User: The target is molybdopterin adenylyltransferase from Acidobacteriota, possibly just one domain of it: MGEPLLRTAAVITVSDGCFQGTRVDGSGPLLARLLTESGFTVVCTVVVPDEIPTIAAALRASAKSASLVVTTGGTGLAPRDVTPEATMEVCTRMVPGLSELMRLDGAKQTPLAALSRGVCGTVKQTLILNLPGNPAGAVASLRTVLPLVPHALDLLAGKTEHAEPLES

The starting nanobody, numbered sequentially along its chain, is: QVQLQESGGGLVQAGGSLRLSCAASAADIDDYIMGWYRQAPGKERAAAAAAYGGYLVFAADSVKGRFTISRDNAKNTVYLQMNSLKPEDTAVYYCAADDTRDDDTEYWGQGTQVTVSS

Here is the predicted structure of the unmutated complex.
Amino acid sequence: MGEPLLRTAAVITVSDGCFQGTRVDGSGPLLARLLTESGFTVVCTVVVPDEIPTIAAALRASAKSASLVVTTGGTGLAPRDVTPEATMEVCTRMVPGLSELMRLDGAKQTPLAALSRGVCGTVKQTLILNLPGNPAGAVASLRTVLPLVPHALDLLAGKTEHAEPLES
Amino acid sequence: QVQLQESGGGLVQAGGSLRLSCAASAADIDDYIMGWYRQAPGKERAAAAAAYGGYLVFAADSVKGRFTISRDNAKNTVYLQMNSLKPEDTAVYYCAADDTRDDDTEYWGQGTQVTVSS
């Protein structure tokens, strides 16, 4: 059914502080570990500043090499939080249900989840997910949608044999 | 039309270093995502590293910490410094320029062979 090579992933940390070396990236390594434990091959991890052109370039470069791209950081209301805008520039189609599910599930833990502007979308055969910058929120958000990701990737690859709607 | 010319390939012993160059014409490298790709025998072409506007935007885990991408804007040239080379790094290395304004437009060099002997 599915193509085994579809389980490649890239992790992009969006943070001026991590890029400049003034903060330690607490989220990127945890996300890479979770993806590996979930059967993905993580082909790239990279840190970029909170700049739309640079984030978009990282997304495009990762999409050429991975079927799943996750970002962490830049999804809030701070003036330099622009990851959703960069993501919308790259994606040809949005998948709002994924980001809505992450926010809904996150709201069970904190009403502050409602302030996330993170989006999810696709470009060619790649799925892109915006995750929060804080480590706990990033891991929780990814766990929420990970069960859906293999099926989503199969659909993007054109594996339409009785493509299963989510049964839950 | 953007044209890319790679140079600097060759034979090197494991543990050694090599620097590849990619000279671009007819376009400013700062307007493109400049990348280095490689194709080992029997394998698909895979990205090694890419930069945009002086920022690293992709680095494969297999080369992270060993390969460095850099540029000289006066020469309109991008470099790949490859250190601590392993036999697994043996491949044809290609320079590519991706137009950030058009997802379907990319330009490729002809490739340069890198062979790492054990």
């Amino acid at each position: 059914m599915g193509e085994p090579l579809l389980r490649t992933a890239a992790v992009i940390t969006v943070s001026d502080g991590c890029f400049q070396g003034t903060r330690v990236d607490g989220s990127g390594p945890l996300l890479a570990r979770l993806l590996t434990e979930s059967g993905f091959t993580v082909v790239c991890t990279v840190v970029v500043p909170d700049e739309i052109p640079t984030i978009a370039a990282a997304l495009r470069a990762s999409a050429k090499s991975a079927s799943l791209v996750v970002t962490t950081g830049g999804t809030g209301l701070a003036p330099r939080d622009v990851t959703p805008e960069a993501t919308m520039e790259v994606c040809t189609r949005m998948v709002p249900g994924l980001s809505e599910l992450m926010r809904l599930d996150g709201a069970k833990q904190t009403p502050l989840a409602a302030l996330s502007r993170g989006v999810c979308g696709t470009v060619k055969q790649t799925l892109i997910l915006n995750l929060p910058g804080n480590p706990a929120g990033a891991v929780a958000s990814l766990r929420t949608v990970l069960p859906l990701v293999p099926h989503a990737l199969d659909l993007l690859a054109g594996k339409t044999e009785h493509a299963e709607p989510l049964e839950s | 039309q953007v044209q890319l010319q790679e140079s600097g390939g060759g034979l090197v012993q494991a543990g050694g270093s090599l620097r590849l160059s990619c000279a671009a014409s007819a376009a400013d490298i700062d307007d493109y995502i400049m990348g280095w790709y490689r194709q080992a025998p029997g394998k698909e072409r895979a990205a090694a590293a890419a930069a945009y506007g002086g920022y690293l935007v992709f680095a494969a885990d297999s080369v992270k910490g060993r390969f460095t991408i850099s540029r000289d804007n006066a020469k309109n040239t991008v470099y790949l410094q490859m250190n601590s080379l392993k036999p697994e790094d043996t491949a044809v290395y290609y320079c590519a320029a991706d137009d950030t304004r058009d997802d379907d437009t990319e330009y490729w060099g002809q490739g340069t062979q890198v062979t790492v002997s054990s």

Reply: All structures and effects described here come from computational prediction, and none has been measured.

User: The first trial mutates the nanobody from A to Y at position 59, in CDR2. The alanine grazes the target's V43, C44 and T45. What happens?

Reply: The mutation is predicted to be severely damaging, and the complex can no longer be modelled with confidence. There is probably too little room for a large ring beside this target strand.

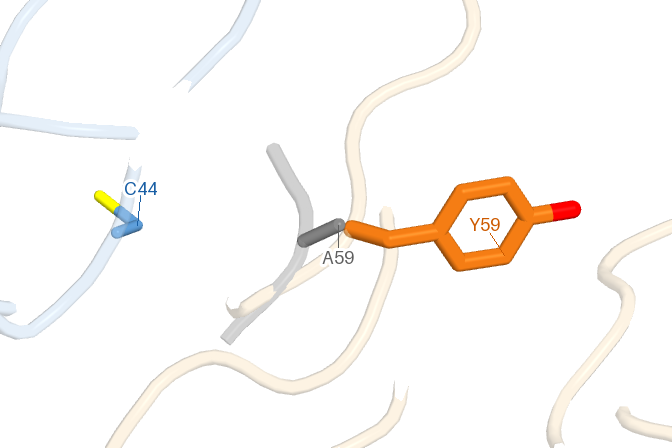
A to Y at position 59 is shown near the target's C44, with the old side chain gray, the new one orange and target residues blue. Here and below, any dashes link polar atoms that lie close in one sampled model; the description keeps to bonds found in a majority of the models.

User: What about D to G at position 31, in CDR1? The aspartate has no consistent contact with the target.

Reply: This is predicted to be advantageous, so G31 enters the template, the best design so far. Glycine makes no lasting contact either, leaving the gain unexplained by the interface.

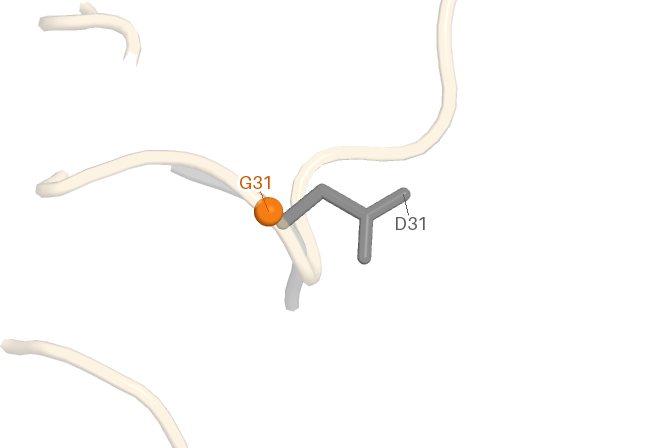
D to G at position 31 is shown, with no target residue near enough to draw.

User: Next is D to G at position 98, in CDR3. The aspartate lies against the target's K64 and forms a salt bridge with it.

Reply: Here the prediction is for heavy damage, and D98 stays. Glycine loses hold of the target, which suggests that pairing a negative charge with that lysine matters.

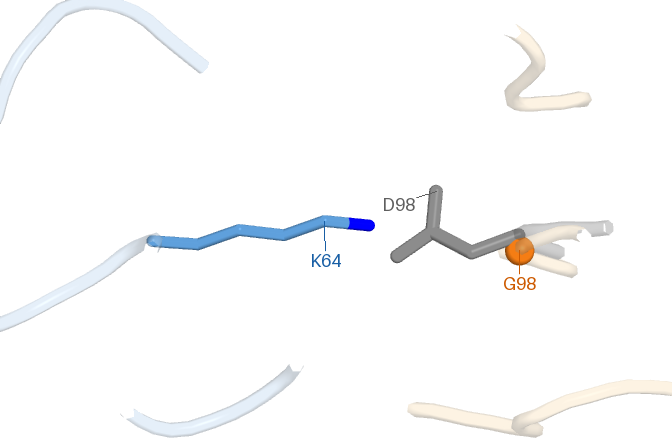
D to G at position 98 is shown beside the target's K64.

User: How does F to Y at position 58 fare? This CDR2 ring nestles among the target's C44, A61, S62 and S65.

Reply: It is predicted to be very damaging. Tyrosine keeps those neighbours and even adds a hydrogen bond to the target's S65. Perhaps the site between strand and helix is too snug for a hydroxyl, or the bond fails to repay the cost of shedding water.

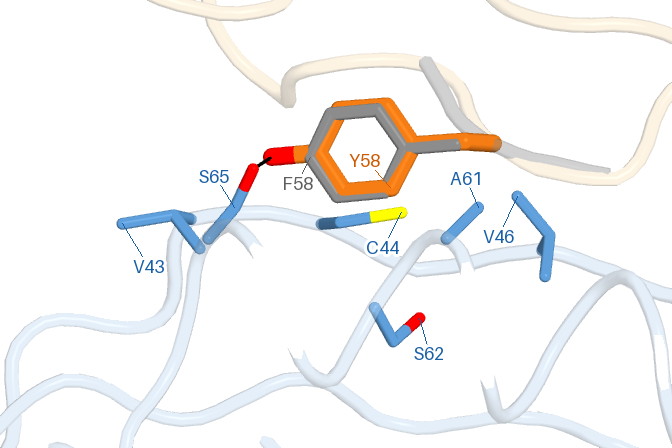
F to Y at position 58 is shown among the target's V43, C44, V46, A61, S62 and S65.

User: The next trial combines Y to E at position 52, F to L at position 58 and D to Y at position 104. Y52 in CDR2 rests on the target's P53 and A57, F58 sits between strand and helix, and D104 in CDR3 forms a salt bridge with the target's K124.

Reply: Together they are predicted to be severely damaging, with no reliable placement of the nanobody. Two interface rings and a charge pair are removed at once, so the blame cannot be assigned to any one mutation.

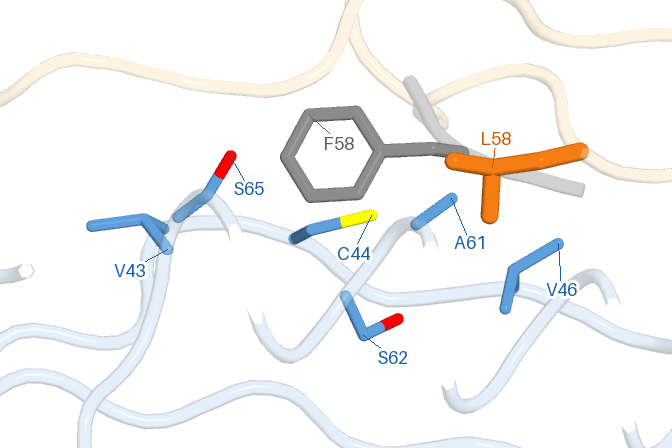
F to L at position 58 is shown with the target's V43, C44, V46, A61, S62 and S65.

User: And F to T at position 58 alone, replacing the ring that meets the target's C44, A61, S62 and S65?

Reply: That too is predicted to be highly damaging, and the docking becomes uncertain. Threonine is probably too small and polar to fill the space. Taken with the tyrosine result, this points to a close fit for phenylalanine.

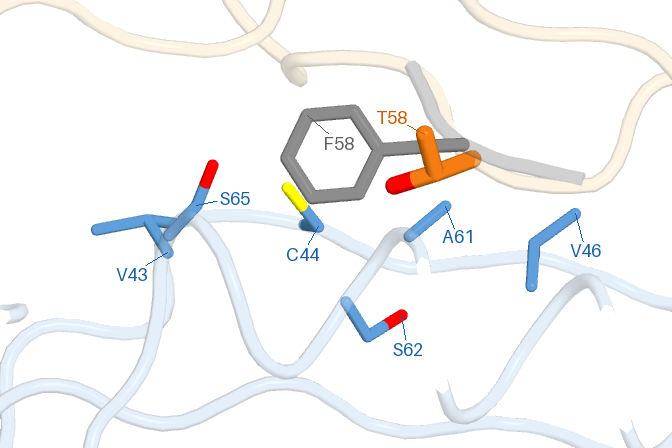
F to T at position 58 is shown amid the target's V43, C44, V46, A61, S62 and S65.

User: What follows from Y to R at position 52, where the tyrosine covers the target's P53 and A57?

Reply: A strongly damaging effect is predicted. Arginine still reaches the target's A57 but loses P53. Aromatic rings stack well against proline, and a flexible, charged chain is likely a poor substitute.

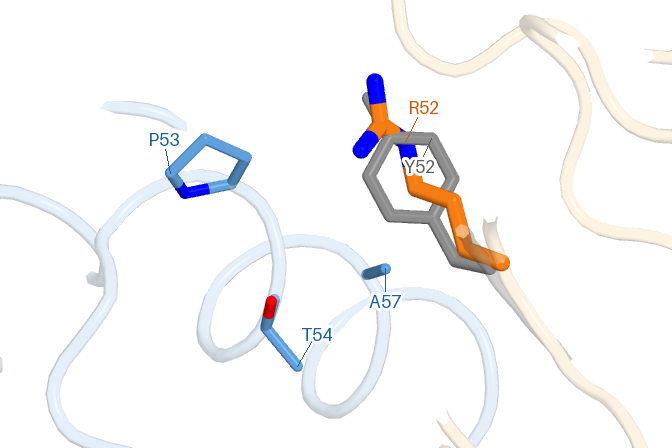
Y to R at position 52 is shown by the target's P53, T54 and A57.

User: Now take A to D at position 59, D to E at position 98 and T to S at position 100. A59 skims the target's V43, C44 and T45, D98 pairs with its K64, and T100 in CDR3 brushes its R60.

Reply: The set is predicted to be damaging, so the template stands. D59 keeps the same faint contacts, S100 makes a backbone hydrogen bond with the target's R60, and E98 only grazes the target's K64. The lost salt bridge is a plausible cause, though it is not isolated here.

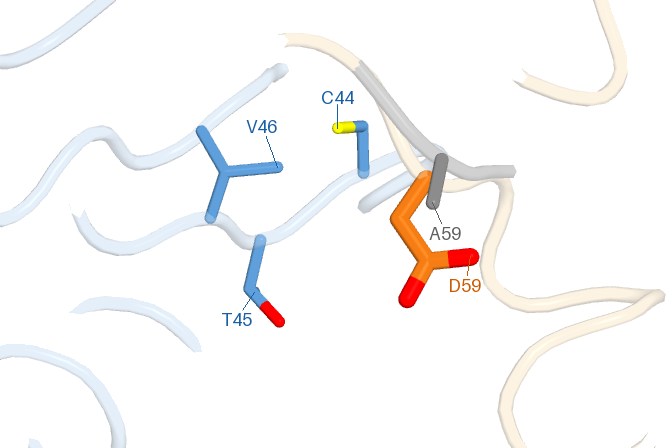
A to D at position 59 is shown next to the target's C44, T45 and V46.

User: Another trial has Y to F at position 55, F to Y at position 58 and D to M at position 98. Y55 in CDR2 lies against the target's F19, P49 and T54, F58 against its C44, A61, S62 and S65, and D98 bridges to its K64.

Reply: This combination is predicted to be very damaging. Both rings keep their partners, while M98 touches the target's R60 and K64 without a salt bridge. Y58 was harmful alone and the missing charge may add to that, so little can be inferred about F55.

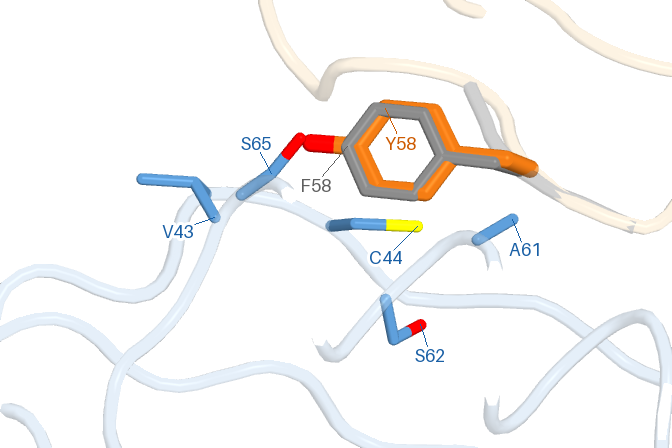
F to Y at position 58 is shown with the target's V43, C44, A61, S62 and S65.

User: What does I to R at position 33 do? This CDR1 isoleucine leans on the target's A57 and R60.

Reply: It is predicted to be severely damaging, and no dependable binding arrangement emerges. Arginine would bring extra length and positive charge close to the target's R60 and K64, so crowding and repulsion are both plausible.

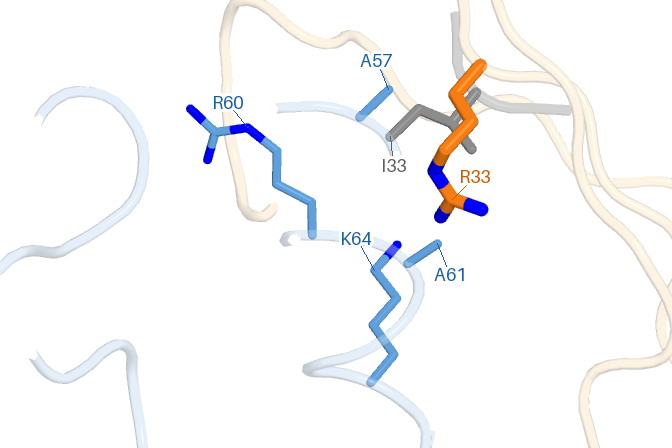
I to R at position 33 is shown near the target's A57, R60, A61 and K64.

User: Then comes D to S at position 98, again changing the salt-bridge partner of the target's K64.

Reply: The predicted effect is strongly damaging. Serine does form a hydrogen bond with that lysine, but a neutral hydroxyl apparently cannot replace aspartate's charge.

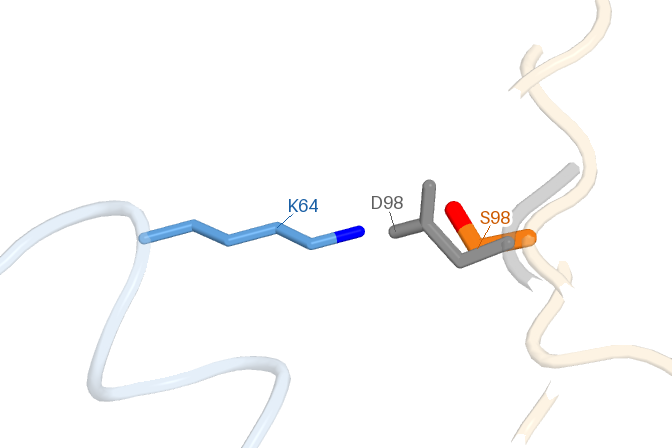
D to S at position 98 is shown alongside the target's K64.

User: How about L to V at position 56, in CDR2? The leucine has only glancing contact with the target's V46, V47 and V48.

Reply: Valine is predicted to be advantageous and joins the template. It brushes the same residues, so the contacts offer no explanation. Its branched shape favors an extended backbone, which might help beside the target's strand.

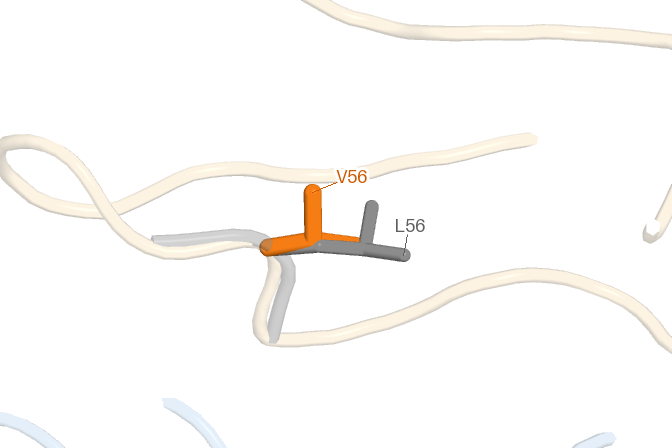
L to V at position 56 is shown, with no target residue close enough to appear.

User: Next is G to R at position 53, a CDR2 site with no regular target contact.

Reply: The mutation is predicted to be tolerated, with essentially no change, and the template keeps glycine. Arginine finds no stable partner either, so it probably stays in solvent.

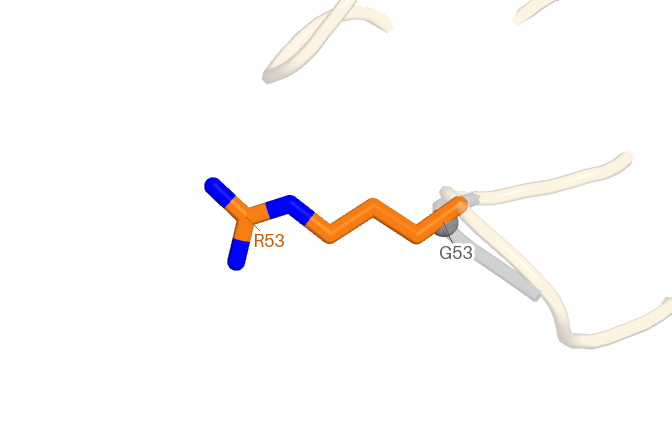
G to R at position 53 is shown, without any target residue in drawing range.

User: Suppose G to R at position 53 comes with T to L at position 100 and D to P at position 103. G53 has no steady partner, and T100 brushes the target's R60. D103 in CDR3 has a salt bridge with that arginine and a backbone hydrogen bond to the target's K124.

Reply: The trio is predicted to be advantageous, and all three pass into the template. L100 settles onto the target's P53, A56 and A57, while P103 gives up the polar bonds and rests against its R60. The nanobody's framework Y37 also gains a hydrogen bond to the target's K64. R53 still lacks a partner and was neutral alone, so the gain probably comes from CDR3. Leucine may cover a nonpolar patch and proline may stiffen the loop, but their shares cannot be separated.

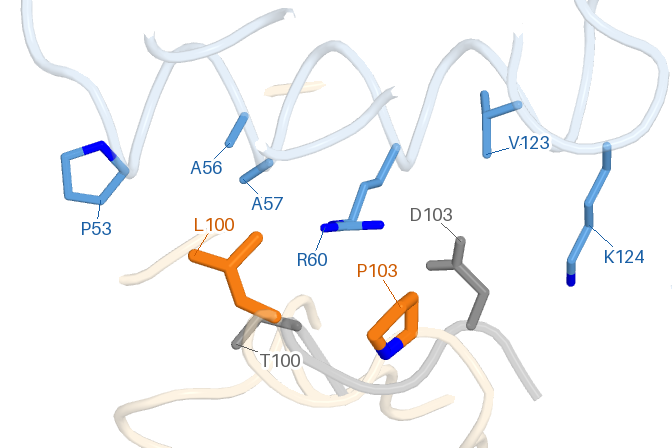
T to L at position 100 and D to P at position 103 are shown with the target's P53, A56, A57, R60, V123 and K124.

User: What about Y to D at position 55, where the ring meets the target's F19, P49 and T54?

Reply: It is predicted to be tolerated, bringing no real gain, so Y55 remains. Aspartate keeps the target's F19 and T54 but loses P49, and the nanobody's D61 picks up contact with the target's C44. The ring seems dispensable here.

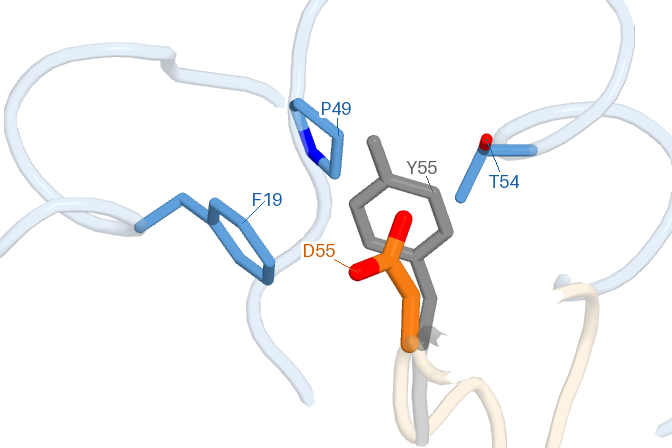
Y to D at position 55 is shown beside the target's F19, P49 and T54.

User: And Y to V at position 52, replacing the ring over the target's P53 and A57?

Reply: Valine is predicted to be highly damaging. Of those two it reaches only A57, and the nanobody's L100 also loses the target's P53, A56 and A57. The tyrosine may therefore both cover the proline and support L100.

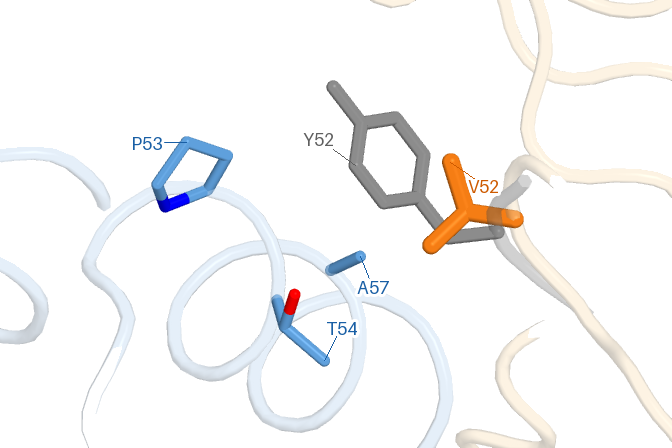
Y to V at position 52 is shown near the target's P53, T54 and A57.

User: Consider Y to W at position 55, D to E at position 98 and E to D at position 106. Y55 contacts the target's F19, P49 and T54, while D98 and E106, both in CDR3, form salt bridges with its K64.

Reply: These are predicted to be damaging as a group, and none is kept. W55 retains its neighbours and both salt bridges survive, but the nanobody's Y37 loses its hydrogen bond to the target's K64. The lengths of the acidic side chains may matter, although tryptophan could also contribute.

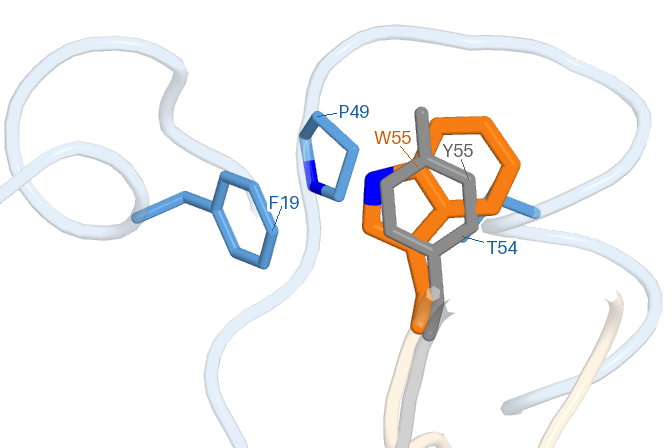
Y to W at position 55 is shown against the target's F19, P49 and T54.

User: What happens with Y to F at position 55 alone, at that same contact with the target's F19, P49 and T54?

Reply: Phenylalanine is predicted to be tolerated, leaving the template unchanged. It keeps the same partners, so the hydroxyl appears to add little.

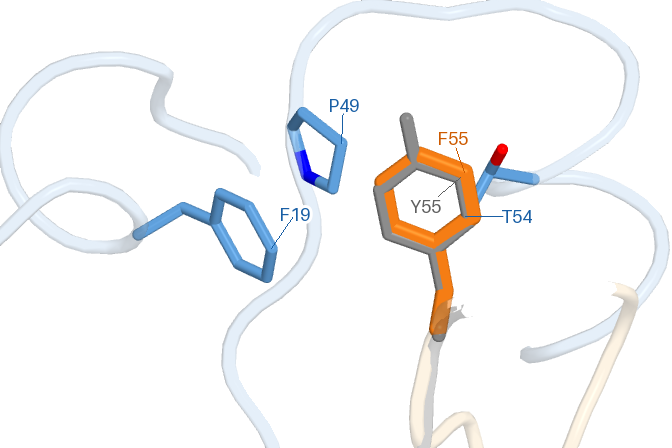
Y to F at position 55 is shown with the target's F19, P49 and T54.

User: Which design is best overall, and what does this target want?

Reply: The best carries G31, R53, V56, L100 and P103, and is predicted to be far better than the start, with a confidently modelled interface: QVQLQESGGGLVQAGGSLRLSCAASAADIDGYIMGWYRQAPGKERAAAAAAYRGYVVFAADSVKGRFTISRDNAKNTVYLQMNSLKPEDTAVYYCAADDLRDPDTEYWGQGTQVTVSS

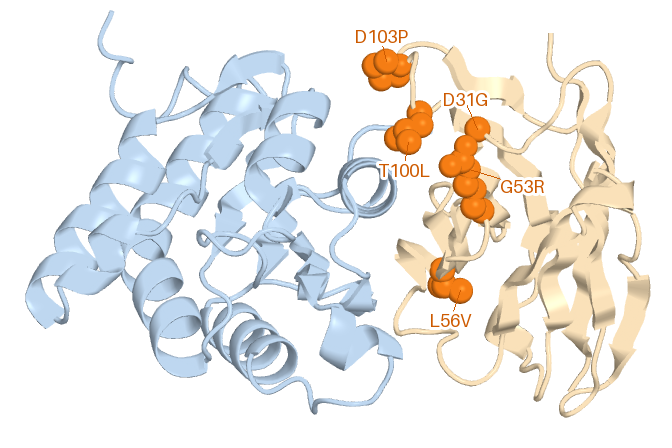
The whole final complex is shown with the target pale blue, the nanobody pale orange and side chains that differ from the start as orange spheres.

The predictions favor nonpolar cover along the target's helix from P53 to S65. On the nanobody, that means an aromatic Y52 over the proline, a hydrophobic I33, and phenylalanine at 58 between helix and strand, with L100 and P103 favored in combination. They also favor acidic partners for the target's K64, especially aspartate at 98, accompanied by E106.

Beside the target's strand, where the nanobody's D61 and K64 make hydrogen bonds to V43 and T45 respectively, the predictions favor a small A59 and valine at 56. Glycine is preferred at 31 for unclear reasons, while 53 and 55 are more forgiving. Avoid bulk at 59, arginine at 33, losing the ring at 52, a hydroxyl at 58 and an uncharged residue at 98, even when the mutation offers a new hydrogen bond.